# Binder helices against a guanylyltransferase surface

The target is the probable molybdenum cofactor guanylyltransferase from Nitrospirota, which may be shown here as a single domain.

Target sequence: MDALILAGGENTRFLFHKGLAEIHGKRIIEITLDMLRKYFNKVWISTNSPEKYFYLGLPMIGDIVNVRGPLTGIFSVLACTGVPEIFVTACDMPFISADVVQLIKKNYRGQDAVIPVFNGNPQPLLGIYSSTVRDVIEERILFKTRAMRDLLNDIDVYYLPEQEVLNVDPEGKSFININTREDLKQVTGG

Starting binder sequence: MRERYKAILYRIMRVYLMGLVSDDDYKELNRKLKVIWDMIDEGADDDDVLREMEELKEMIEEAMNR

Predicted complex (target, then binder):
């Protein structure tokens, strides 16, 4: 099974790119990559700025359609690589637990997606997507809304129950997003 | 100089995605590209950077013919 890091910038903040911010001298994307390398054959980067990420030595795919968002990143990797499924993670989640990754993988049985629930909400940017969703994603990109939650309503999702997630990640650290300089201060003790 | 660098970067990406170079060669090509990036960032002489870029272009051709 391959993994995908969604490294597409949503909104550029002043001098701040989420995956390139550092925690204790290490970039967030490097922390995520170090964990993913242990459990996946190949790690792909979805980016339209390959000059920022090439140094990681990973294969990179840019958006193959002119529509922004995580749906396009997932669509582009599925269309370009022909992989039967892919493990998707956002680049702003530095504390993804190995136990959560393995729990998600263990529950993949050929569904359209396996998506964990945390704080009562599905977490669509940390989970497995089957190649069977490629055409559904393409249709949404071209003709419908592009929200991740709307995709999940159209496909066969196994929602990994929150209690099972909390059994292996009691603090929910896997779902911590680093979006602002204040978020970064909270996790670095600064 | 950075535009020349980006053109080589996109060529390496394209030939890899087309299946024209192996995974091992792709990693080696990116390692050489990193050396060139570091040279540019550190202010190395333009002639030295261009020489390294020509070597990388040759490495791409060799990888595609392997």
């Amino acid at each position: 099974m391959d993994a995908l890091i969604l490294a597409g910038g949503e909104n550029t903040r002043f001098l701040f790119h989420k995956g390139l911010a550092e925690i204790h001298g290490k970039r967030i994307i490097e922390i995520t990559l170090d964990m993913l390398r242990k459990y996946f054959n190949k790690v792909w980067i979805s980016t339209n700025s390959p000059e920022k990420y090439f140094y990681l030595g990973l294969p990179m795919i840019g958006d193959i359609v002119n529509v922004r968002g995580p749906l396009t990143g997932i669509f582009s990797v599925l269309a370009c690589t022909g992989v039967p499924e892919i493990f998707v993670t956002a680049c702003d989640m530095p504390f993804i637990s190995a136990d959560v990754v393995q729990l998600i993988k263990k529950n993949y049985r050929g569904q359209d997606a396996v998506i964990p629930v945390f704080n009562g909400n599905p977490q669509p940017l940390l989970g497995i997507y089957s190649s069977t969703v490629r055409d559904v994603i393409e249709e949404r990109i071209l003709f419908k809304t592009r929200a991740m939650r709307d995709l999940l309503n159209d496909i066969d999702v196994y929602y990994l129950p929150e209690q099972e997630v909390l059994n292996v990640d009691p603090e929910g650290k896997s779902f911590i997003n680093i979006n602002t300089r204040e978020d970064l201060k909270q996790v670095t003790g600064g | 100089m950075r535009e020349r660098y980006k053109a080589i970067l996109y060529r390496i990406m394209r030939v890899y995605l087309m299946g024209l170079v192996s995974d091992d060669d792709y990693k080696e090509l990116n390692r050489k590209l990193k050396v060139i990036w570091d040279m540019i960032d550190e202010g190395a002489d333009d002639d030295d950077v261009l020489r390294e870029m020509e070597e990388l272009k040759e490495m791409i051709e060799e990888a595609m013919n392997r």

Every structure, contact and change in binding described here is computed, not measured; the effects are plausible, but no experiment has tested them.

## Helix 1 and helix 2 over the K42–M60 surface

The first variant, L17F/K34Q, is made on the starting design, which serves as the template until a variant is predicted to bind better. It is strongly disfavored by the calculation, and the template stays. In the template, L17 on binder helix 1 packs against target W44 and I61, while K34 on helix 2 lies against F54 and Y55. The model finds no dependable placement for the variant, so its new contacts are unknown. Phenylalanine is bulkier than leucine, and glutamine lacks lysine's charge; either change could contribute, and the pair cannot be separated.

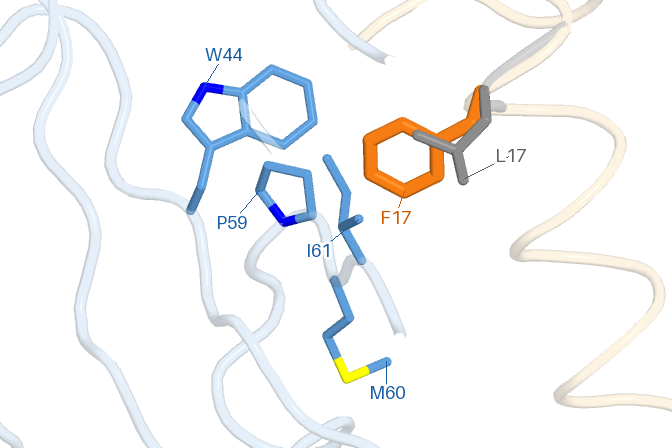
Close-up of L17F laid onto the earlier design's pose, with the old side chain in gray, the new one in orange and target residues W44, P59, M60 and I61 in blue. The close-ups each come from a single predicted structure, whose polar contacts are dashed; the discussion ignores those that don't recur across predictions.

L9Q/M13Q changes two more helix 1 positions. This variant is predicted to bind much more weakly, so the template is unchanged. L9 packs against P50, E51 and F54 of the target, and M13 against P50 and M60. No reliable pose emerges for the two glutamines. A likely reason is polarity: both replacements put an amide where the template has a nonpolar side chain facing largely nonpolar target residues. The share owed to each mutation remains open.

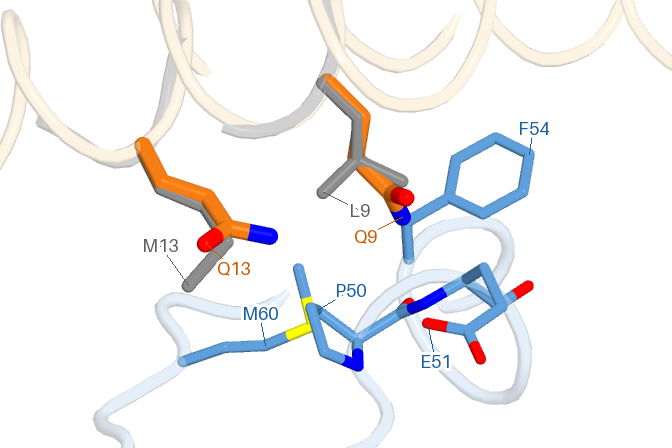
Close-up of L9Q and M13Q laid onto the earlier design's pose, with target residues P50, E51, F54 and M60.

The variant K6V/Y26W pairs a helix 1 mutation with one on helix 2. Predicted affinity decreases, though less drastically than for the two variants before it, and the template is kept. K6 has only a marginal contact with target E51. Y26 does more, with its side chain hydrogen-bonding to the backbone of L58 and packing against L58 and P59. Tryptophan keeps the aromatic character but lacks tyrosine's hydroxyl, which may cost that hydrogen bond. The variant's own contacts are not resolved, and K6V may also play a part.

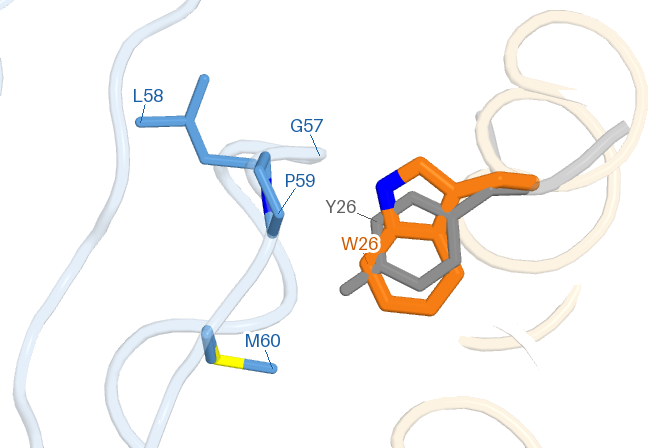
Close-up of Y26W laid onto the earlier design's pose, with target residues G57, L58, P59 and M60.

In L17F/D23M, the phenylalanine at position 17 returns with a different partner. The calculation disfavors this variant heavily, and the template does not change. L17 again gives up its place against W44 and I61, and D23, on helix 2, gives up a salt bridge with target K42. Methionine has no charge to offer K42, which probably weakens the interface. How much L17F adds is unclear, since the model gives no trustworthy pose and L17F has not been tried alone.

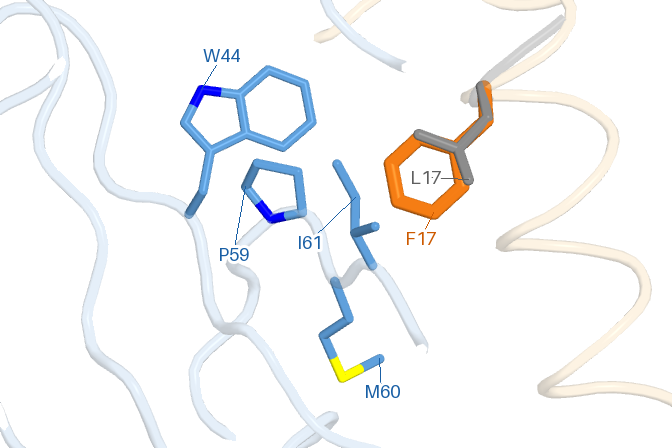
Close-up of L17F laid onto the earlier design's pose, with target residues W44, P59, M60 and I61.

Y16H/Y26L replaces two tyrosines, one on each of the first two helices. It is predicted to bind more weakly, and the template is retained. Y16 hydrogen-bonds to K42 and packs against W44 and P59; Y26 makes its hydrogen bond to the L58 backbone and covers L58 and P59. Leucine can preserve some nonpolar contact but cannot form a side-chain hydrogen bond, a plausible part of the loss. The contribution of histidine cannot be isolated, and the new contacts are uncertain.

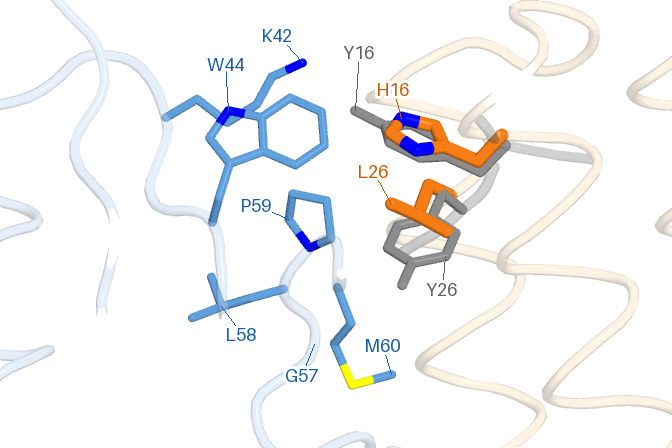
Close-up of Y16H and Y26L, with target residues K42, W44, G57, L58, P59 and M60.

## Helix 3, the F54 patch and the helix 1 core

E52N is a single mutation on helix 3, away from the target. The variant is predicted to bind better, and it becomes the template. Neither E52 nor N52 makes a steady contact with the target, so the interface offers no direct explanation. The mutation does remove a negative charge from the binder, but whether that matters here cannot be read from the contacts.

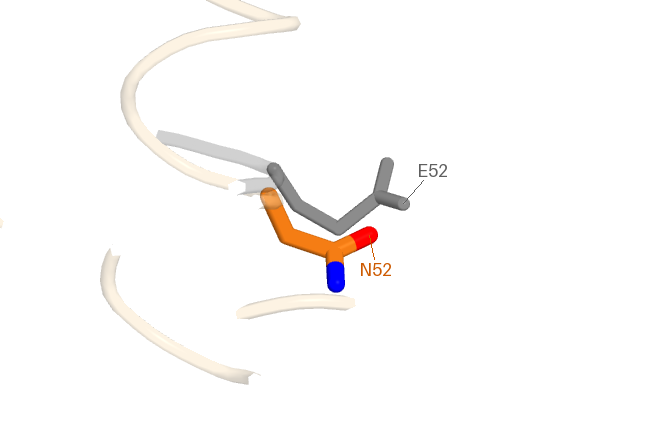
Close-up of E52N, with no target residue close enough to be drawn.

L9E returns to helix 1 and tests position 9 alone. The mutation is predicted to impair binding severely, leaving the E52N design as the template. L9 packs against P50, E51 and F54. Glutamate would bring a negative charge close to target E51, which is also negative, and into a largely nonpolar contact. Repulsion and lost nonpolar packing are therefore reasonable suspects, although the model does not settle on a pose for the variant.

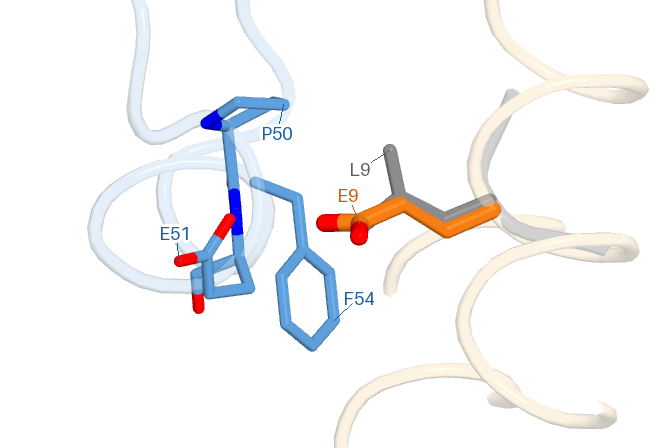
Close-up of L9E laid onto the earlier design's pose, with target residues P50, E51 and F54.

N30L lies on helix 2, next to the target's F54. Predicted affinity increases, and the mutation is carried forward with E52N. N30 already packs against F54; L30 keeps that contact and adds one with G57. Leucine is nonpolar where asparagine is polar, so it is probably the better match for the aromatic ring of F54.

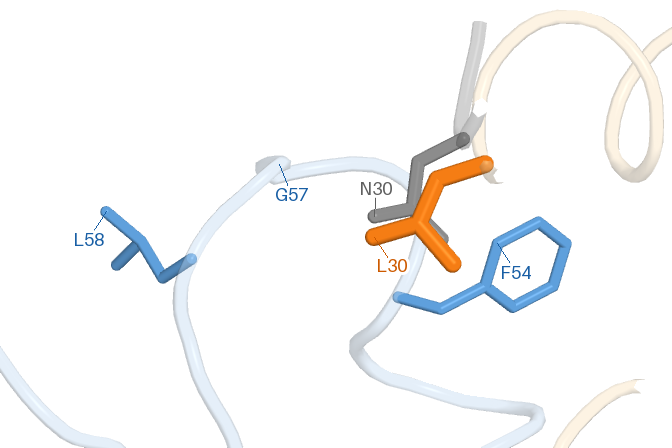
Close-up of N30L, with target residues F54, G57 and L58.

D23S/L33M changes two helix 2 positions that face different parts of the target. The variant is strongly disfavored by the calculation, and the template remains the design with E52N and N30L. D23 holds the salt bridge with K42, while L33 packs against F54. Serine is uncharged and cannot replace that salt bridge, which is a likely contributor. The effect of L33M is not isolated, and no clear pose is available to show what either new side chain touches.

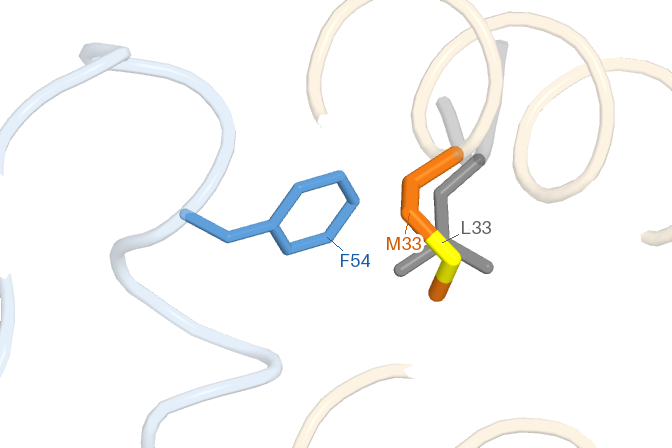
Close-up of L33M, with target residue F54.

With M13V, position 13 on helix 1 changes by itself. The variant is predicted to bind much worse, so the template stays. M13 packs against P50 and M60. Valine is also nonpolar but is shorter, so it may not reach across the same space; the loss suggests that nonpolar character alone is not enough here. The variant's contacts are not confidently modelled.

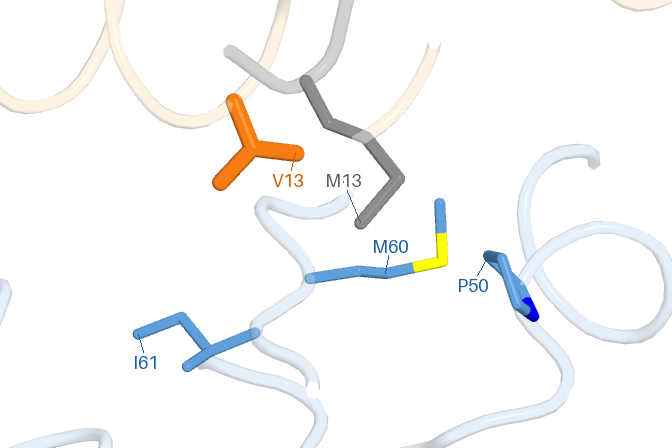
Close-up of M13V, with target residues P50, M60 and I61.

## The N48 edge and position 33

Y10W/K27I combines a helix 1 mutation near P50 with a helix 2 mutation near G57. Predicted affinity is essentially unchanged, and the template is not replaced. Y10 packs against P50, whereas the larger W10 reaches N48, P50 and G62. Position 27 has only a fleeting contact with G57 before and after. K6 also gains packing and a salt bridge with E51. These added contacts bring no predicted gain overall, and the contacts do not show what offsets them.

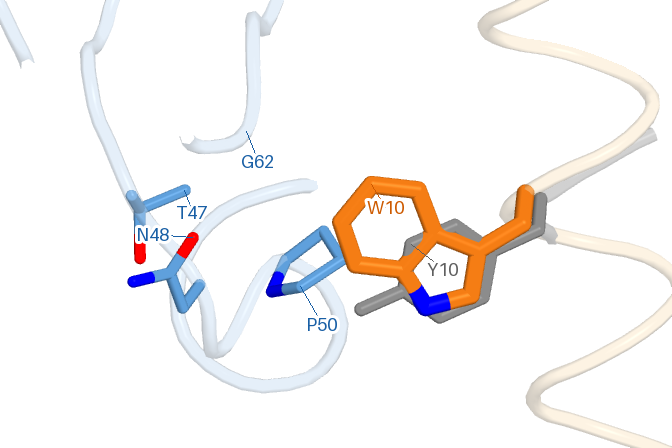
Close-up of Y10W, with target residues T47, N48, P50 and G62.

L33F places a larger, aromatic side chain on helix 2 opposite F54. The calculation finds binding about the same, so the mutation is not adopted here. Both L33 and F33 pack against F54, but the neighbors rearrange: W37 now packs against E51 and F54, and K6 forms a salt bridge with E51, while Y5 and L30 lose their contacts with F54 and K34 loses Y55. Gains and losses may simply balance.

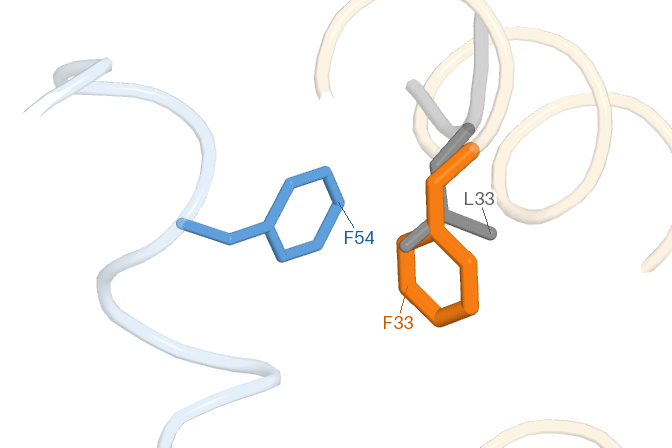
Close-up of L33F, with target residue F54.

M13Y/L17I alters two nonpolar positions on helix 1. The variant is predicted to bind far more weakly, and the template holds. M13 contacts P50 and M60; L17 contacts W44 and I61. Tyrosine is bulkier than methionine and carries a polar hydroxyl, while isoleucine is close to leucine in size but differently branched. Poor fit at one or both positions is a reasonable inference, but no dependable pose shows where the trouble lies.

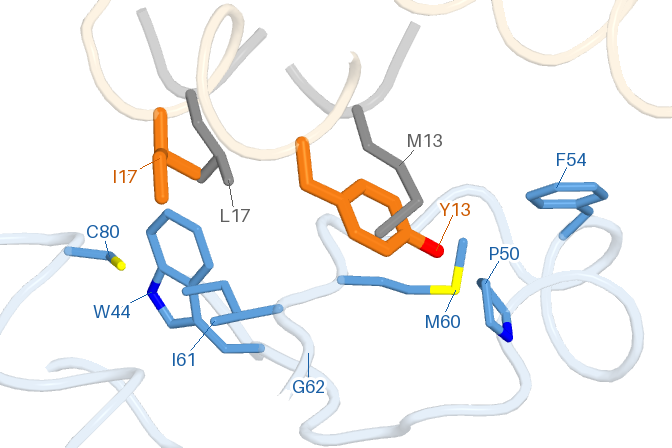
Close-up of M13Y and L17I, with target residues W44, P50, F54, M60, I61, G62 and C80.

L33F/D41Q brings back the phenylalanine, now joined by a mutation farther along helix 2. This variant is predicted to bind more tightly and becomes the template, adding both mutations to E52N and N30L. F33 packs against F54, and W37 again gains E51 and F54 as Y5 and L30 release F54 and K34 releases Y55. Because L33F alone leaves the prediction about level on the same template, D41Q appears to matter, by itself or in combination. Yet neither D41 nor Q41 steadily touches the target, so the contacts do not explain how.

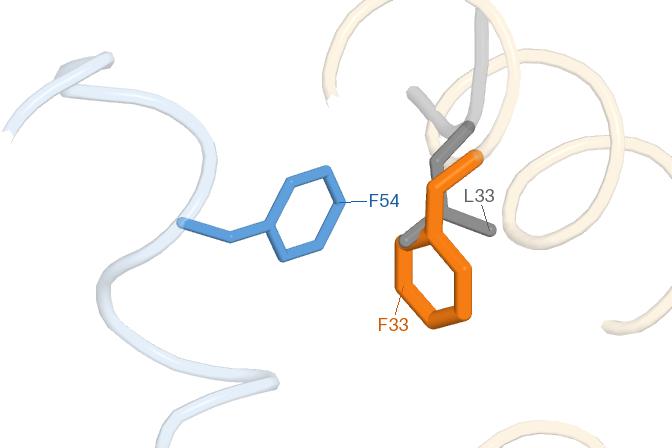
Close-up of L33F, with target residue F54.

## Aromatic and aliphatic contacts around F54

F33I exchanges the newly adopted aromatic side chain for a branched aliphatic one. The mutation is predicted to impair binding greatly, and F33 is kept. I33 still packs against F54, and Y5 and L30 regain contact with it, but W37 loses both E51 and F54. Isoleucine is smaller and not aromatic, so it may support this arrangement of side chains less well. Contact with F54 is evidently not sufficient in the model.

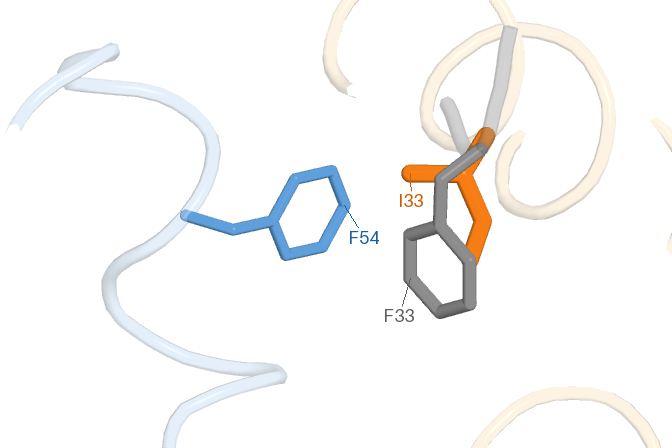
Close-up of F33I, with target residue F54.

L9M tests a nonpolar replacement at position 9. Even so, the variant is predicted to bind much more weakly, and the template is unchanged. L9 packs against P50, E51 and F54; M9 keeps P50 and F54, exchanges E51 for M60, and is accompanied by loss of the D23–K42 salt bridge on helix 2. Methionine is longer and more flexible than leucine, and probably fills the space less well. Losing the salt bridge may add to the penalty.

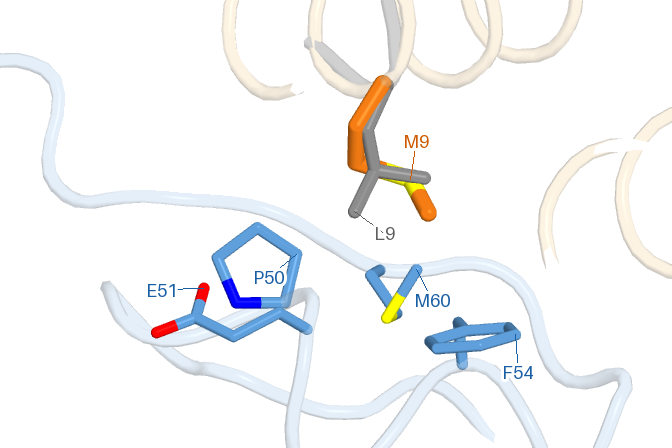
Close-up of L9M, with target residues P50, E51, F54 and M60.

Y5A/I36V trims one side chain on helix 1 and another on helix 2. The pair is favored by the calculation, and both mutations enter the template. Y5 makes only a slight contact with E51, and A5 makes none; position 36 has no steady target contact in either form. K6, however, gains packing and a salt bridge with E51. The smaller alanine may leave K6 freer to approach, though the same K6 contacts appear with Y10W/K27I without a predicted gain. The two mutations cannot be credited separately.

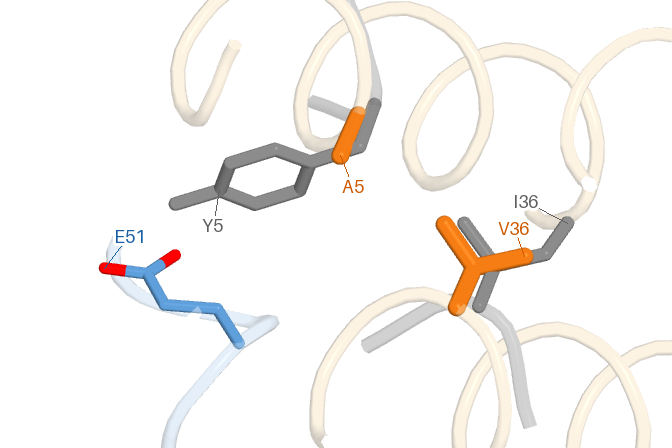
Close-up of Y5A and I36V, with target residue E51.

## The assembled interface

The best design overall is this last template, which carries Y5A, N30L, L33F, I36V, D41Q and E52N. It is predicted to bind far better than the starting design, and its interface is modelled with confidence.

Final binder sequence: MRERAKAILYRIMRVYLMGLVSDDDYKELLRKFKVVWDMIQEGADDDDVLRNMEELKEMIEEAMNR

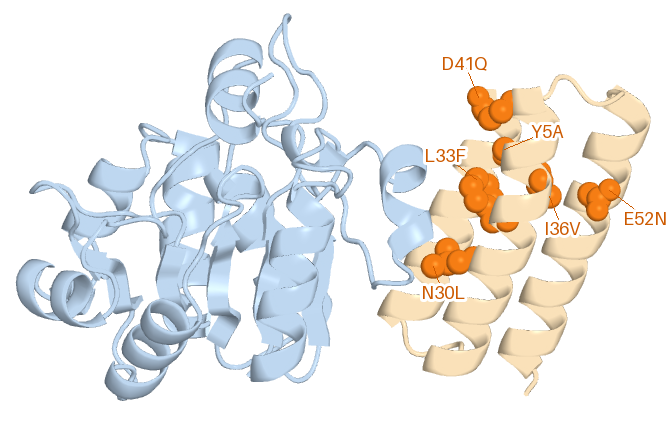
The whole final complex, with the target in pale blue, the binder in pale orange and the side chains that differ from the start as orange spheres.

## What this target wants from a binder

The predictions favor a nonpolar strip on helix 1. Position 9, against P50, E51 and F54, calls for leucine: glutamate and methionine are each heavily disfavored alone, as is glutamine alongside M13Q. Position 13, near P50, M60 and I61, favors methionine; valine alone is costly, and glutamine and tyrosine fail in pairs. Leucine at 17 suits W44 and I61, although phenylalanine and isoleucine have been tried only with other mutations.

Around K42, the polar partners are worth keeping. D23 supplies a negative charge, and both variants that remove it are predicted to bind much worse, always with a second mutation present. Y16 and Y26 combine aromatic packing with hydrogen bonds, to K42 and to the L58 backbone respectively. Their replacements are disfavored, again only in pairs. At position 10, an aromatic residue fits beside P50; tryptophan, tested with K27I, offers no clear advantage over tyrosine.

Near F54, leucine at 30 is favored over asparagine. Phenylalanine at 33 is far better than isoleucine in the later template, but about equal to leucine when introduced alone earlier. W37 packs against E51 and F54 in the final design but has never been varied. K6 can pair its positive charge with E51, though that contact alone does not guarantee a predicted gain.

What to avoid, then, is polarity or a negative charge at position 9, loss of the negative charge at 23, and the assumption that any nonpolar side chain will do at 9, 13 or 33. Finally, E52N and the variant containing D41Q show that positions without target contact can shift the prediction too, for reasons the interface does not reveal.